Side-chain replacements in a minibinder against macrophage stimulating 1 receptor

Our target is macrophage stimulating 1 receptor (C-met-tyrosine kinase), a, from Scleractinia, possibly a single domain of it.

Target sequence: MTGAMKYSTKSDVWSFGIVLFEICTIGAEPYPGISPYKLPSVLLKGYRIPKPEYFKDELYDIMLKCWETEPENRPSFDSLCTSIRGLNMRSNQNYVNIQDCLEAYESESNA

Starting binder: HLSKKEKEEIIREFSYSLRLVMALIVLDEIKKHNINVGKDKKLRRLVRRIIRIIRKPIKKLKKAL

In silico complex, binder last:
């Protein structure tokens, strides 16, 4: 694989880290009050979105890896899929998906 | 009879799991369609829709407990 292809995929990984933050905070702004003009210099100094108190450490660690300064240190999308799937399994103890839980709960609640 | 603490834990774990599942769905869409995450308007719309969708089941669970 050429270096250009690697860097293109790895910049998409950074952007996914931002998306993951937005989903897990239900729409919080990633860098509130920091202009797009100033943000690159802030990131070069090592500043990253701080961990919200309610995040589990392992979730935030995945986000930080997506935001590694060096693109080659960022995870692949396949690795991200594996990591996030692992978190979900530990969180709810099985492969019972959210739809199954919601359907069972809705049936009990609506009766 | 669930205690207040038990209800809060159920809501917290449900919300966490739901967010992770939605993140996996977005990740699958990125991989499946070779989406350029930084530039794709469709991805931004999907993310906003997912964020709105997440709120409903959480509110419903809170009401039920």
């Amino acid at each position: 694989m050429t270096g250009a292809m690697k860097y293109s995929t790895k910049s998409d990984v950074w952007s996914f880290g931002i998306v993951l933050f937005e989903i897990c905070t239900i729409g919080a702004e990633p860098y509130p009050g920091i202009s797009p003009y100033k943000l690159p210099s802030v990131l070069l100094k090592g500043y990253r979105i701080p961990k919200p108190e309610y995040f589990k450490d392992e979730l935030y660690d995945i986000m930080l890896k997506c935001w590694e300064t060096e693109p080659e240190n960022r995870p692949s999308f396949d690795s991200l899929c594996t990591s996030i799937r692992g978190l979900n399994m530990r969180s709810n103890q099985n492969y019972v998906n959210i739809q199954d839980c919601l359907e069972a709960y809705e049936s009990e609640s609506n009766a | 009879h669930l205690s207040k603490k038990e209800k809060e834990e159920i809501i917290r774990e449900f919300s966490y799991s739901l967010r992770l599942v939605m993140a996996l769905i977005v990740l699958d869409e990125i991989k499946k369609h070779n989406i350029n995450v930084g530039k794709d308007k469709k991805l931004r719309r999907l993310v906003r829709r997912i964020i709105r969708i997440i709120r409903k089941p959480i509110k419903k669970l809170k009401k039920a407990l």

Every structure and every verdict on binding here comes from computation, not from experiment.

Round 1. We begin with lysine in place of the binder's Leu65, which has no lasting contact with the target. The result is expected to be a weaker binder, so the starting sequence remains our working design. The lysine finds no partner either, and although the backbone at binder positions 60 and 61 gains hydrogen bonds to target Tyr105, the contacts leave the loss unexplained.

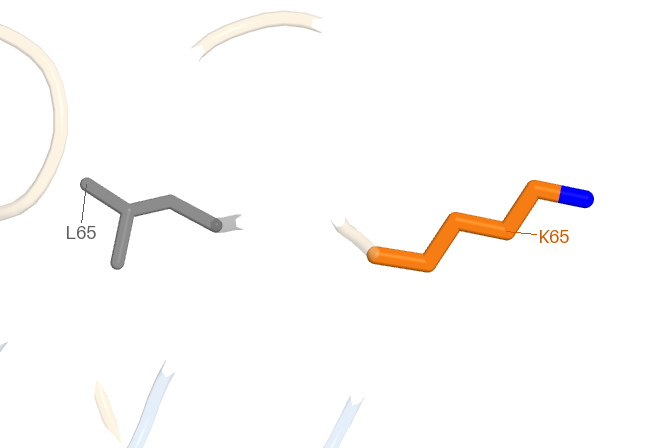
Lysine in place of Leu65, with the old binder overlaid on the new pose, old side chain gray and new orange; target residues would be blue, but none is near enough to draw. Throughout, dashed lines are the polar contacts of just the one model drawn; only those that persist from model to model count as bonds in the text.

Round 2. Next, glutamate replaces binder Ser17, which hydrogen-bonds to target Asn88, and glutamine replaces Ala23, which grazes target Phe16, Leu20 and Ile23. The pair is predicted to be strongly deleterious, and we drop it. Glu17 reaches the target's Gln93, Tyr95 and Val96, while Gln23 lies against its Leu20 and Ile84. A polar amide may sit poorly in that hydrophobic patch, though either replacement could be responsible.

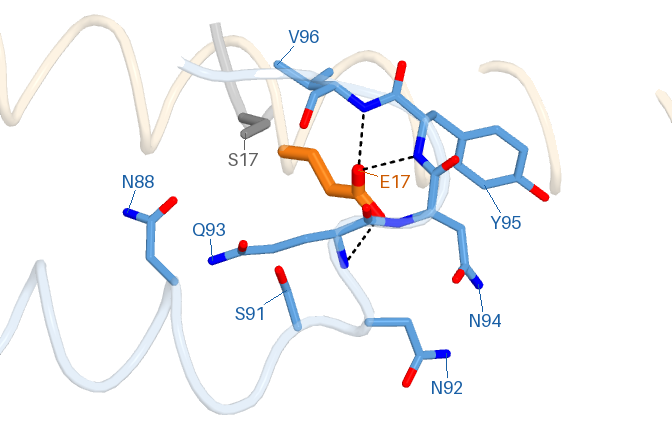
Glutamate in place of Ser17, with target Asn88, Gln93, Tyr95 and Val96.

Round 3. Now we put histidine in place of binder Glu13 and methionine in place of Arg44. The old residues form salt bridges with target Lys56 and Glu22, respectively. This is expected to reduce affinity sharply, and the working design stands. His13 rests on target Tyr95 and Ile98, and Met44 only brushes target Val19. The cost might come from losing both bridges at once, or from these particular side chains.

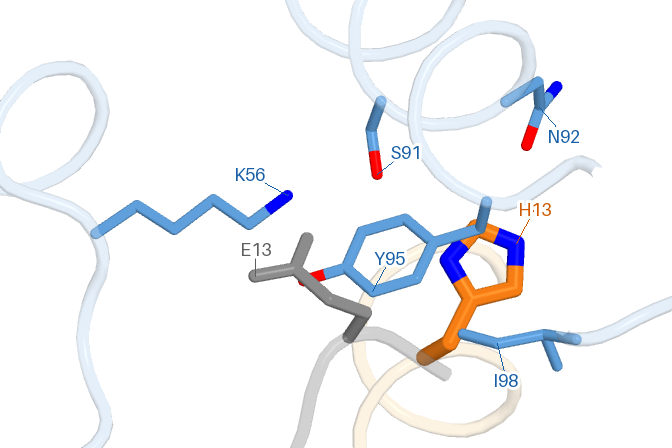
Histidine in place of Glu13, with target Lys56, Tyr95 and Ile98.

Round 4. Here valine goes in place of binder Ala23, whose methyl group just reaches target Phe16, Leu20 and Ile23. The replacement is predicted to be beneficial and enters the working design. Valine packs against all three residues and target Ile84 as well. Its two extra methyl groups probably fill hydrophobic space that alanine leaves empty.

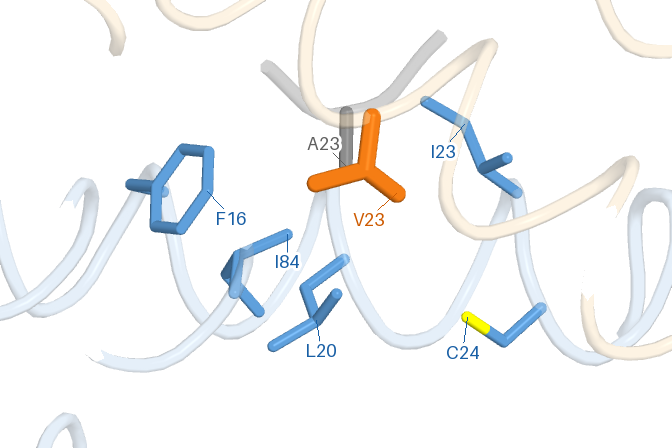
Valine in place of Ala23, with target Phe16, Leu20, Ile23 and Ile84.

Round 5. Alanine replaces binder Glu13, the partner of target Lys56, and aspartate replaces Leu24, which lies on target Ile84 and Arg85. The predicted effect is neutral, so we keep neither. Both new side chains make only glancing contact. New hydrogen bonds from the binder's first helix to target Asn88 and Ser91 may compensate.

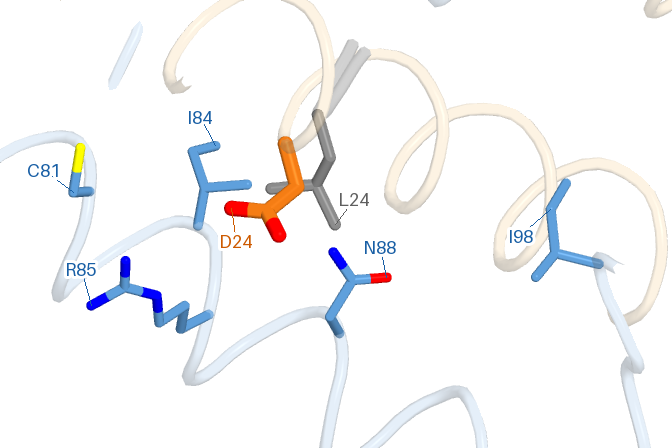
Aspartate in place of Leu24, with target Ile84, Arg85 and Asn88.

Round 6. We try lysine in place of binder Val21, which sits against target Ile98, and tyrosine in place of Met22, which skims target Ile23. This version is expected to be a stronger binder and becomes the working design. Yet Lys21 hardly reaches target Asn88, and Tyr22 holds no steady contact. The contacts do not account for the gain.

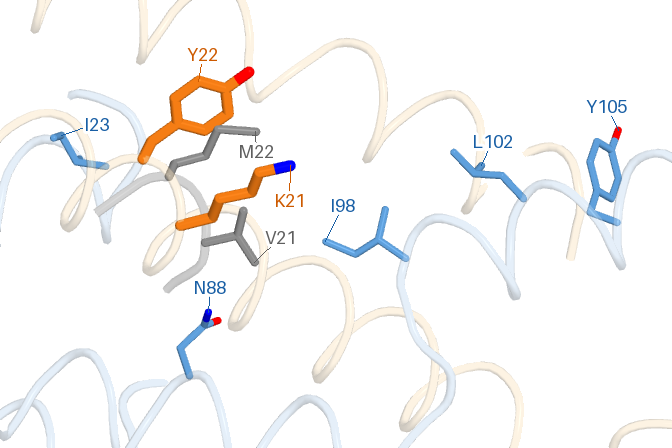
Lysine in place of Val21 and tyrosine in place of Met22, with target Ile23, Asn88 and Ile98.

Round 7. In the binder's second helix, proline replaces Ile54, which packs against target Ile26, and isoleucine replaces Ala64, which has no regular partner. We expect reduced affinity and set both aside. Ile64 meets target Leu102 and Tyr105, but Pro54 leaves Ile26, and binder Arg55 loses its hydrogen bond to that residue's backbone. Proline tends to disrupt helices, so a loosened hold on Ile26 is a plausible cause.

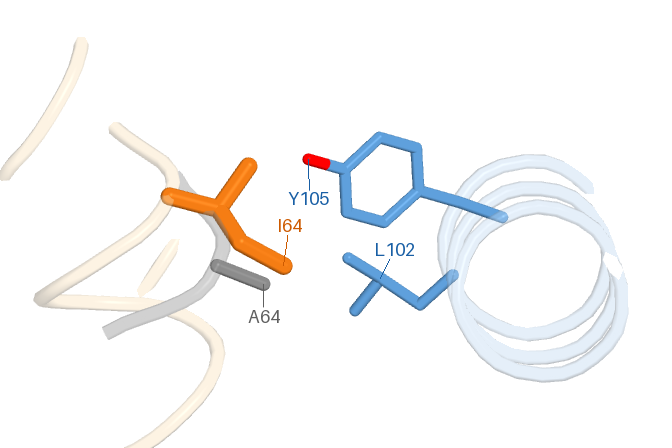
Isoleucine in place of Ala64, with target Leu102 and Tyr105.

Round 8. Tyrosine takes the place of binder Ser17, by now hydrogen-bonded to target Ser91 and Asn92. Glutamate takes the place of Arg19, which touches target Cys24 and Ile26 and hydrogen-bonds to the Cys24 backbone. Together they are expected to enhance affinity, and both join the working design. Tyr17 spreads over target Asn88, Asn92 and Ile98, while Glu19 lies along target Ile23, Cys24 and Ile26. Broader packing may outweigh the lost hydrogen bonds, but we cannot divide the credit.

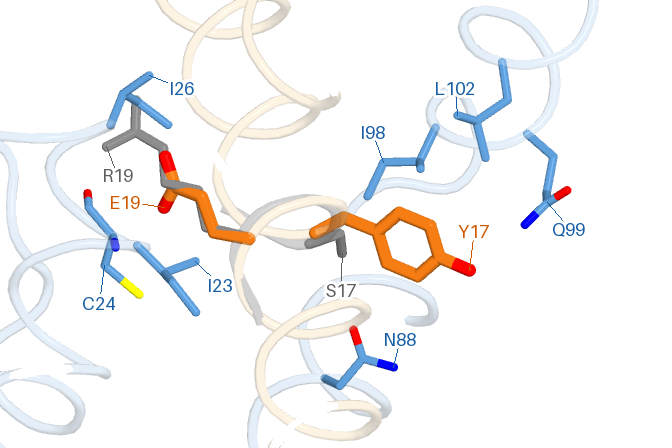
Tyrosine in place of Ser17 and glutamate in place of Arg19, with target Ile23, Cys24, Ile26, Asn88 and Ile98.

Round 9. Consider glutamine in place of binder Glu13, which contacts target Lys56 and Tyr95, and serine in place of Leu27, which nestles among target Phe16, Phe77, Leu80, Cys81 and Ile84. The combination is predicted to be neutral and is not adopted. Gln13 shifts to target Asn94 and Ile98, and Ser27 keeps only the two phenylalanines. New packing elsewhere, including binder Phe14 on target Ile98, may offset the loss.

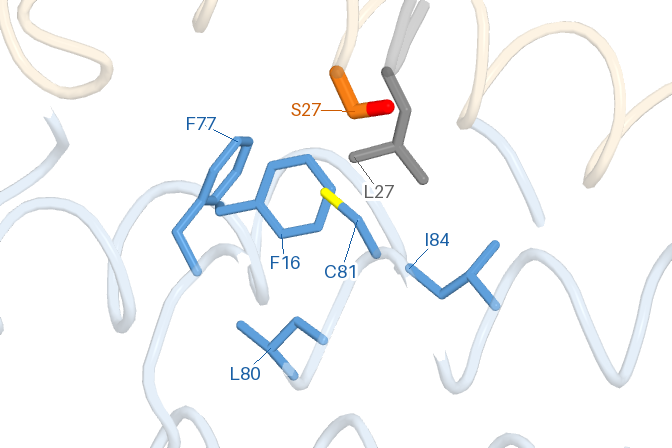
Serine in place of Leu27, with target Phe16, Phe77, Leu80, Cys81 and Ile84.

Round 10. Tyrosine replaces binder Glu19, which lies along target Ile23, Cys24 and Ile26. Arginine replaces Lys31, which pairs with target Asp78 and touches Cys81. The prediction is a weaker binder, and we discard it. Tyr19 loses target Ile23, and binder Ile54 comes off target Ile26. Arg31 keeps the salt bridge but approaches the target's Arg85, so poorer packing or charge repulsion could be at work.

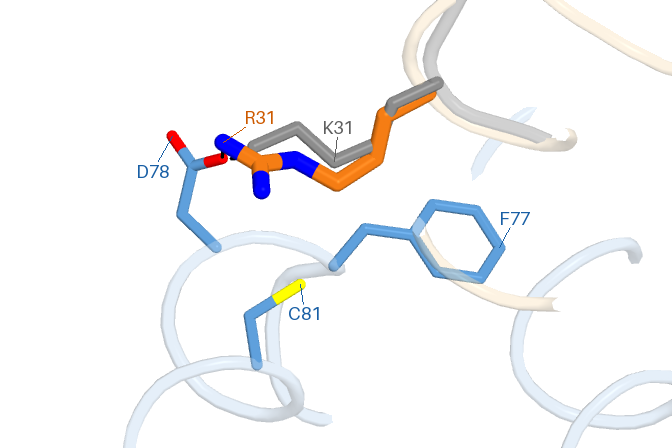
Arginine in place of Lys31, with target Phe77, Asp78 and Cys81.

Round 11. Now histidine alone goes in place of binder Arg44, the salt-bridge partner of target Glu22. Predicted affinity hardly moves, and the arginine stays. His44 merely grazes target Val19, while binder Val47 picks up target Ile23. This bridge appears dispensable on its own, which suggests that its loss is not the whole story in round 3.

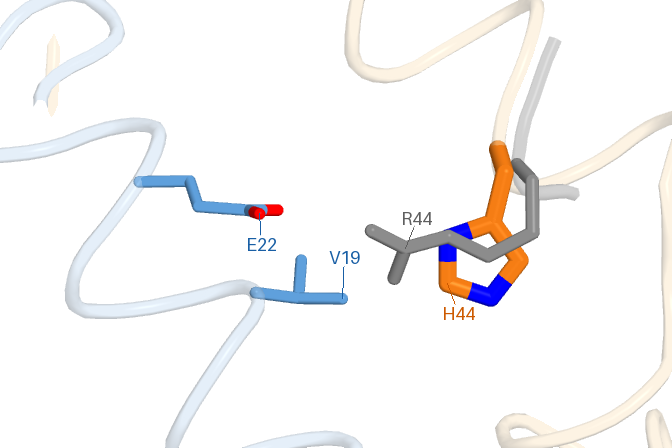
Histidine in place of Arg44, with target Val19 and Glu22.

Round 12. We put methionine in place of binder Arg12, which leans on target Tyr54, and tyrosine in place of Lys60, which hydrogen-bonds to target Ser109. These are predicted to be neutral, leaving the working design as it is. Met12 makes only faint contact with Tyr54, and Tyr60 has no steady partner. Both original contacts seem to contribute little.

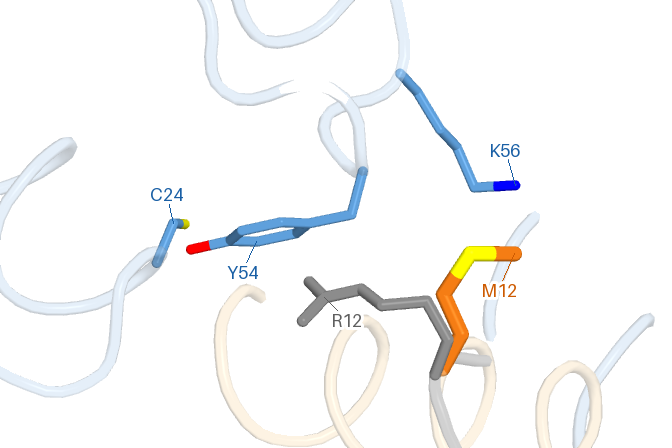
Methionine in place of Arg12, with target Cys24, Tyr54 and Lys56.

Round 13. Proline replaces binder Tyr17, which covers target Asn88, Asn92 and Ile98, and isoleucine replaces Val23, seated among target Phe16, Leu20, Ile23 and Ile84. We expect about the same affinity and carry neither forward. The isoleucine keeps all four partners, while the proline gives up most of the tyrosine's packing. The pocket seems to accept a slightly larger hydrophobic residue, and the ring at 17 may not be essential.

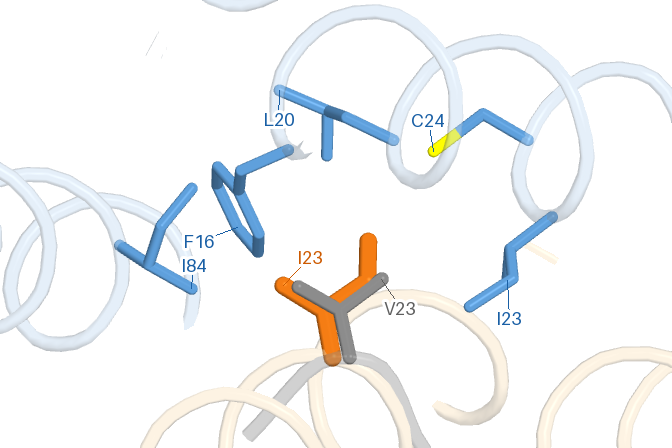
Isoleucine in place of Val23, with target Phe16, Leu20, Ile23 and Ile84.

Round 14. Threonine goes in place of Gly38, a binder loop residue that brushes target Asp12 and Ser15, and leucine in place of Lys60, the partner of target Ser109. The outcome is predicted to be neutral, and the working design holds. Thr38 hydrogen-bonds to both Asp12 and Ser15, while Leu60 loses contact. The new bonds may do little more than replace bonds to water.

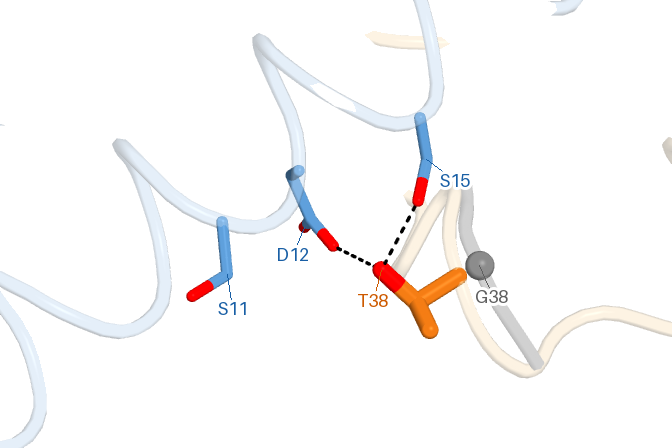
Threonine in place of Gly38, with target Ser11, Asp12 and Ser15.

Round 15. Next come valine in place of binder Glu9 and alanine in place of Ser15, residues that just graze target Tyr95 and Ile26, respectively. No real change in affinity is expected, so we pass on them. Neither new side chain stays in touch with the target, as we might expect at the margin of an interface.

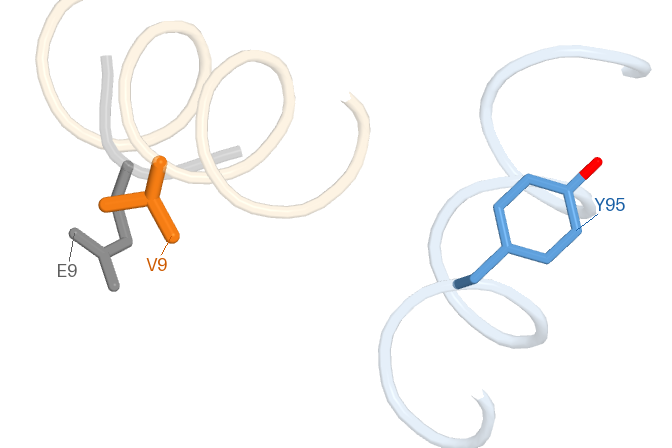
Valine in place of Glu9, with target Tyr95.

Round 16. Glycine replaces binder Glu19, which rests on target Ile23, Cys24 and Ile26, and alanine replaces Val23, which contacts target Phe16, Leu20, Ile23 and Ile84. This pair is predicted to be deleterious and is left behind. Both positions keep only light contact, and binder Leu27 loses target Ile84. Emptying the pocket likely undoes the gain of round 4, and glycine may also weaken the helix.

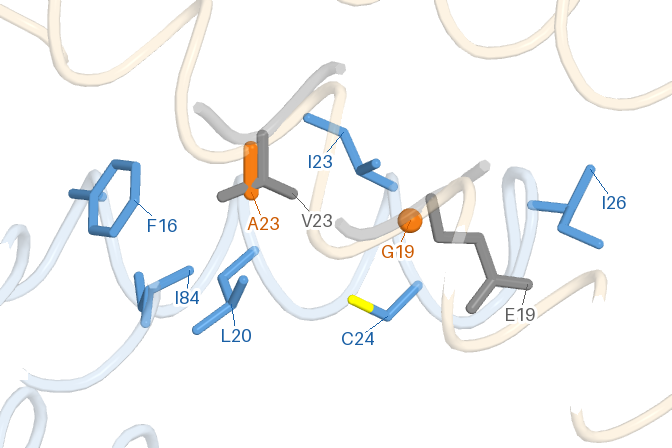
Alanine in place of Val23 and glycine in place of Glu19, with target Phe16, Leu20, Ile23, Cys24, Ile26 and Ile84.

Round 17. We reverse a charge with aspartate in place of binder Lys31, which bridges to target Asp78 and touches Cys81. The replacement is predicted to be neutral, and we retain the lysine. Asp31 makes no sustained contact, so this salt bridge, too, appears to add little.

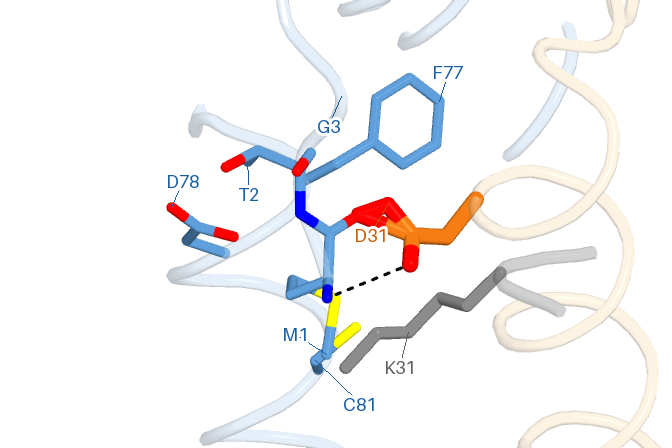
Aspartate in place of Lys31, with target Phe77, Asp78 and Cys81.

Round 18. Lysine takes the place of binder Gly38, which lies lightly against target Asp12 and Ser15. We expect neither a stronger nor a weaker binder, and the glycine stays. Lys38 hydrogen-bonds to Asp12 through its backbone but forms no salt bridge. As with threonine, an added polar contact here seems to bring little.

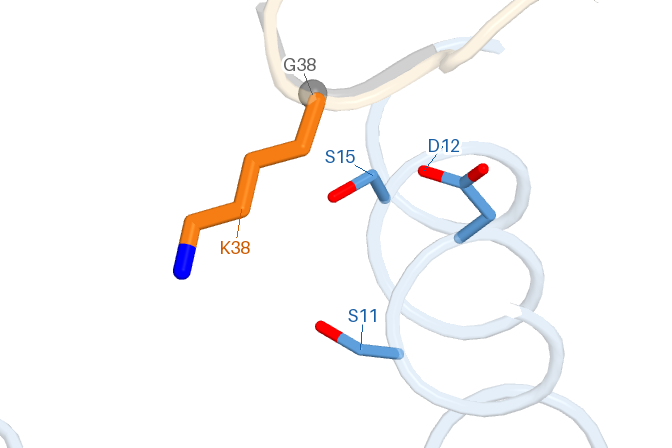
Lysine in place of Gly38, with target Ser11, Asp12 and Ser15.

Round 19. Aspartate replaces binder Glu19, which spans target Ile23, Cys24 and Ile26, and alanine replaces Leu61, which has no consistent target contact. The result is expected to be a much weaker binder, and we reject it. Asp19 keeps the charge but no longer reaches Ile26, while Ala61 meets target Leu102. Aspartate's shorter reach and poorer fit in helices may matter, although the replacement at 61 could share the blame.

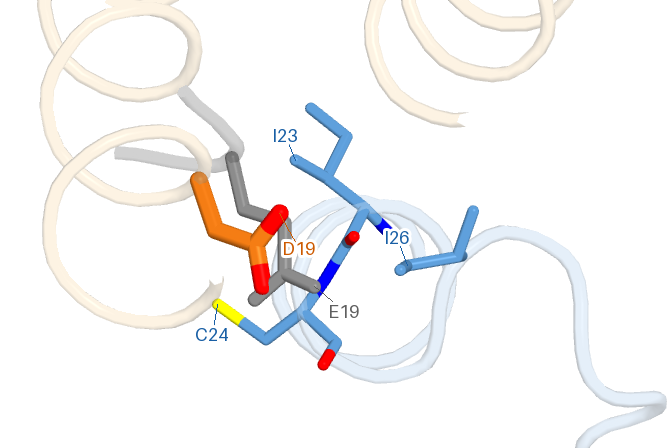
Aspartate in place of Glu19, with target Ile23, Cys24 and Ile26.

The best design overall is the one from round 8, carrying Tyr17, Glu19, Lys21, Tyr22 and Val23. It is predicted to be a far stronger binder than the starting sequence, and its interface is modelled with confidence.

Final binder: HLSKKEKEEIIREFSYYLELKYVLIVLDEIKKHNINVGKDKKLRRLVRRIIRIIRKPIKKLKKAL

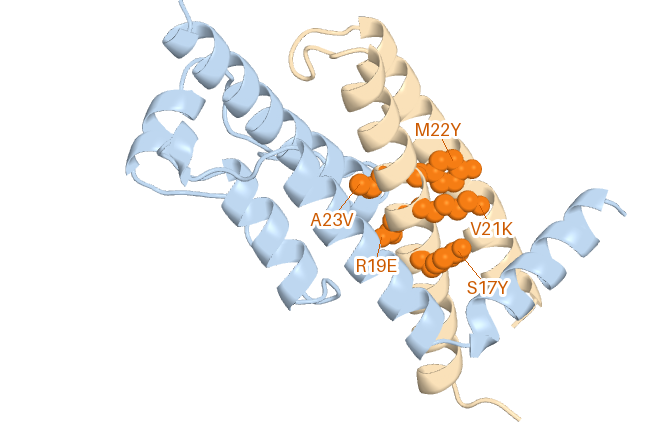
The whole final complex, with the target pale blue, the binder pale orange and the side chains that differ from the start as orange spheres.

So what does this target want? The predictions favor, most clearly, a branched hydrophobic side chain at binder position 23, filling the pocket of target Phe16, Leu20, Ile23 and Ile84. Valine is the only gain traced to a single replacement, and isoleucine appears acceptable. Around it, binder Leu20, Leu24, Leu27 and Ile30 extend the packing, although designs with small polar residues at 24 or 27 hold level.

The predictions also favor keeping target Ile26 covered, here by binder Glu19, Ile51, Ile54 and Arg55. Designs with tyrosine, glycine or aspartate at 19, proline at 54, or glutamine at 23 with glutamate at 17 all fare worse, though each involves two replacements. Tyr17, Lys21 and Tyr22 likewise arrive in paired replacements, so their individual worth is unknown.

Polar contacts look more negotiable. The salt bridges from binder positions 13, 31 and 44 can each go without a net predicted penalty, and extra hydrogen bonds at 38 bring no clear gain. The predictions do argue against combining histidine at 13 with methionine at 44, and against lysine at 65.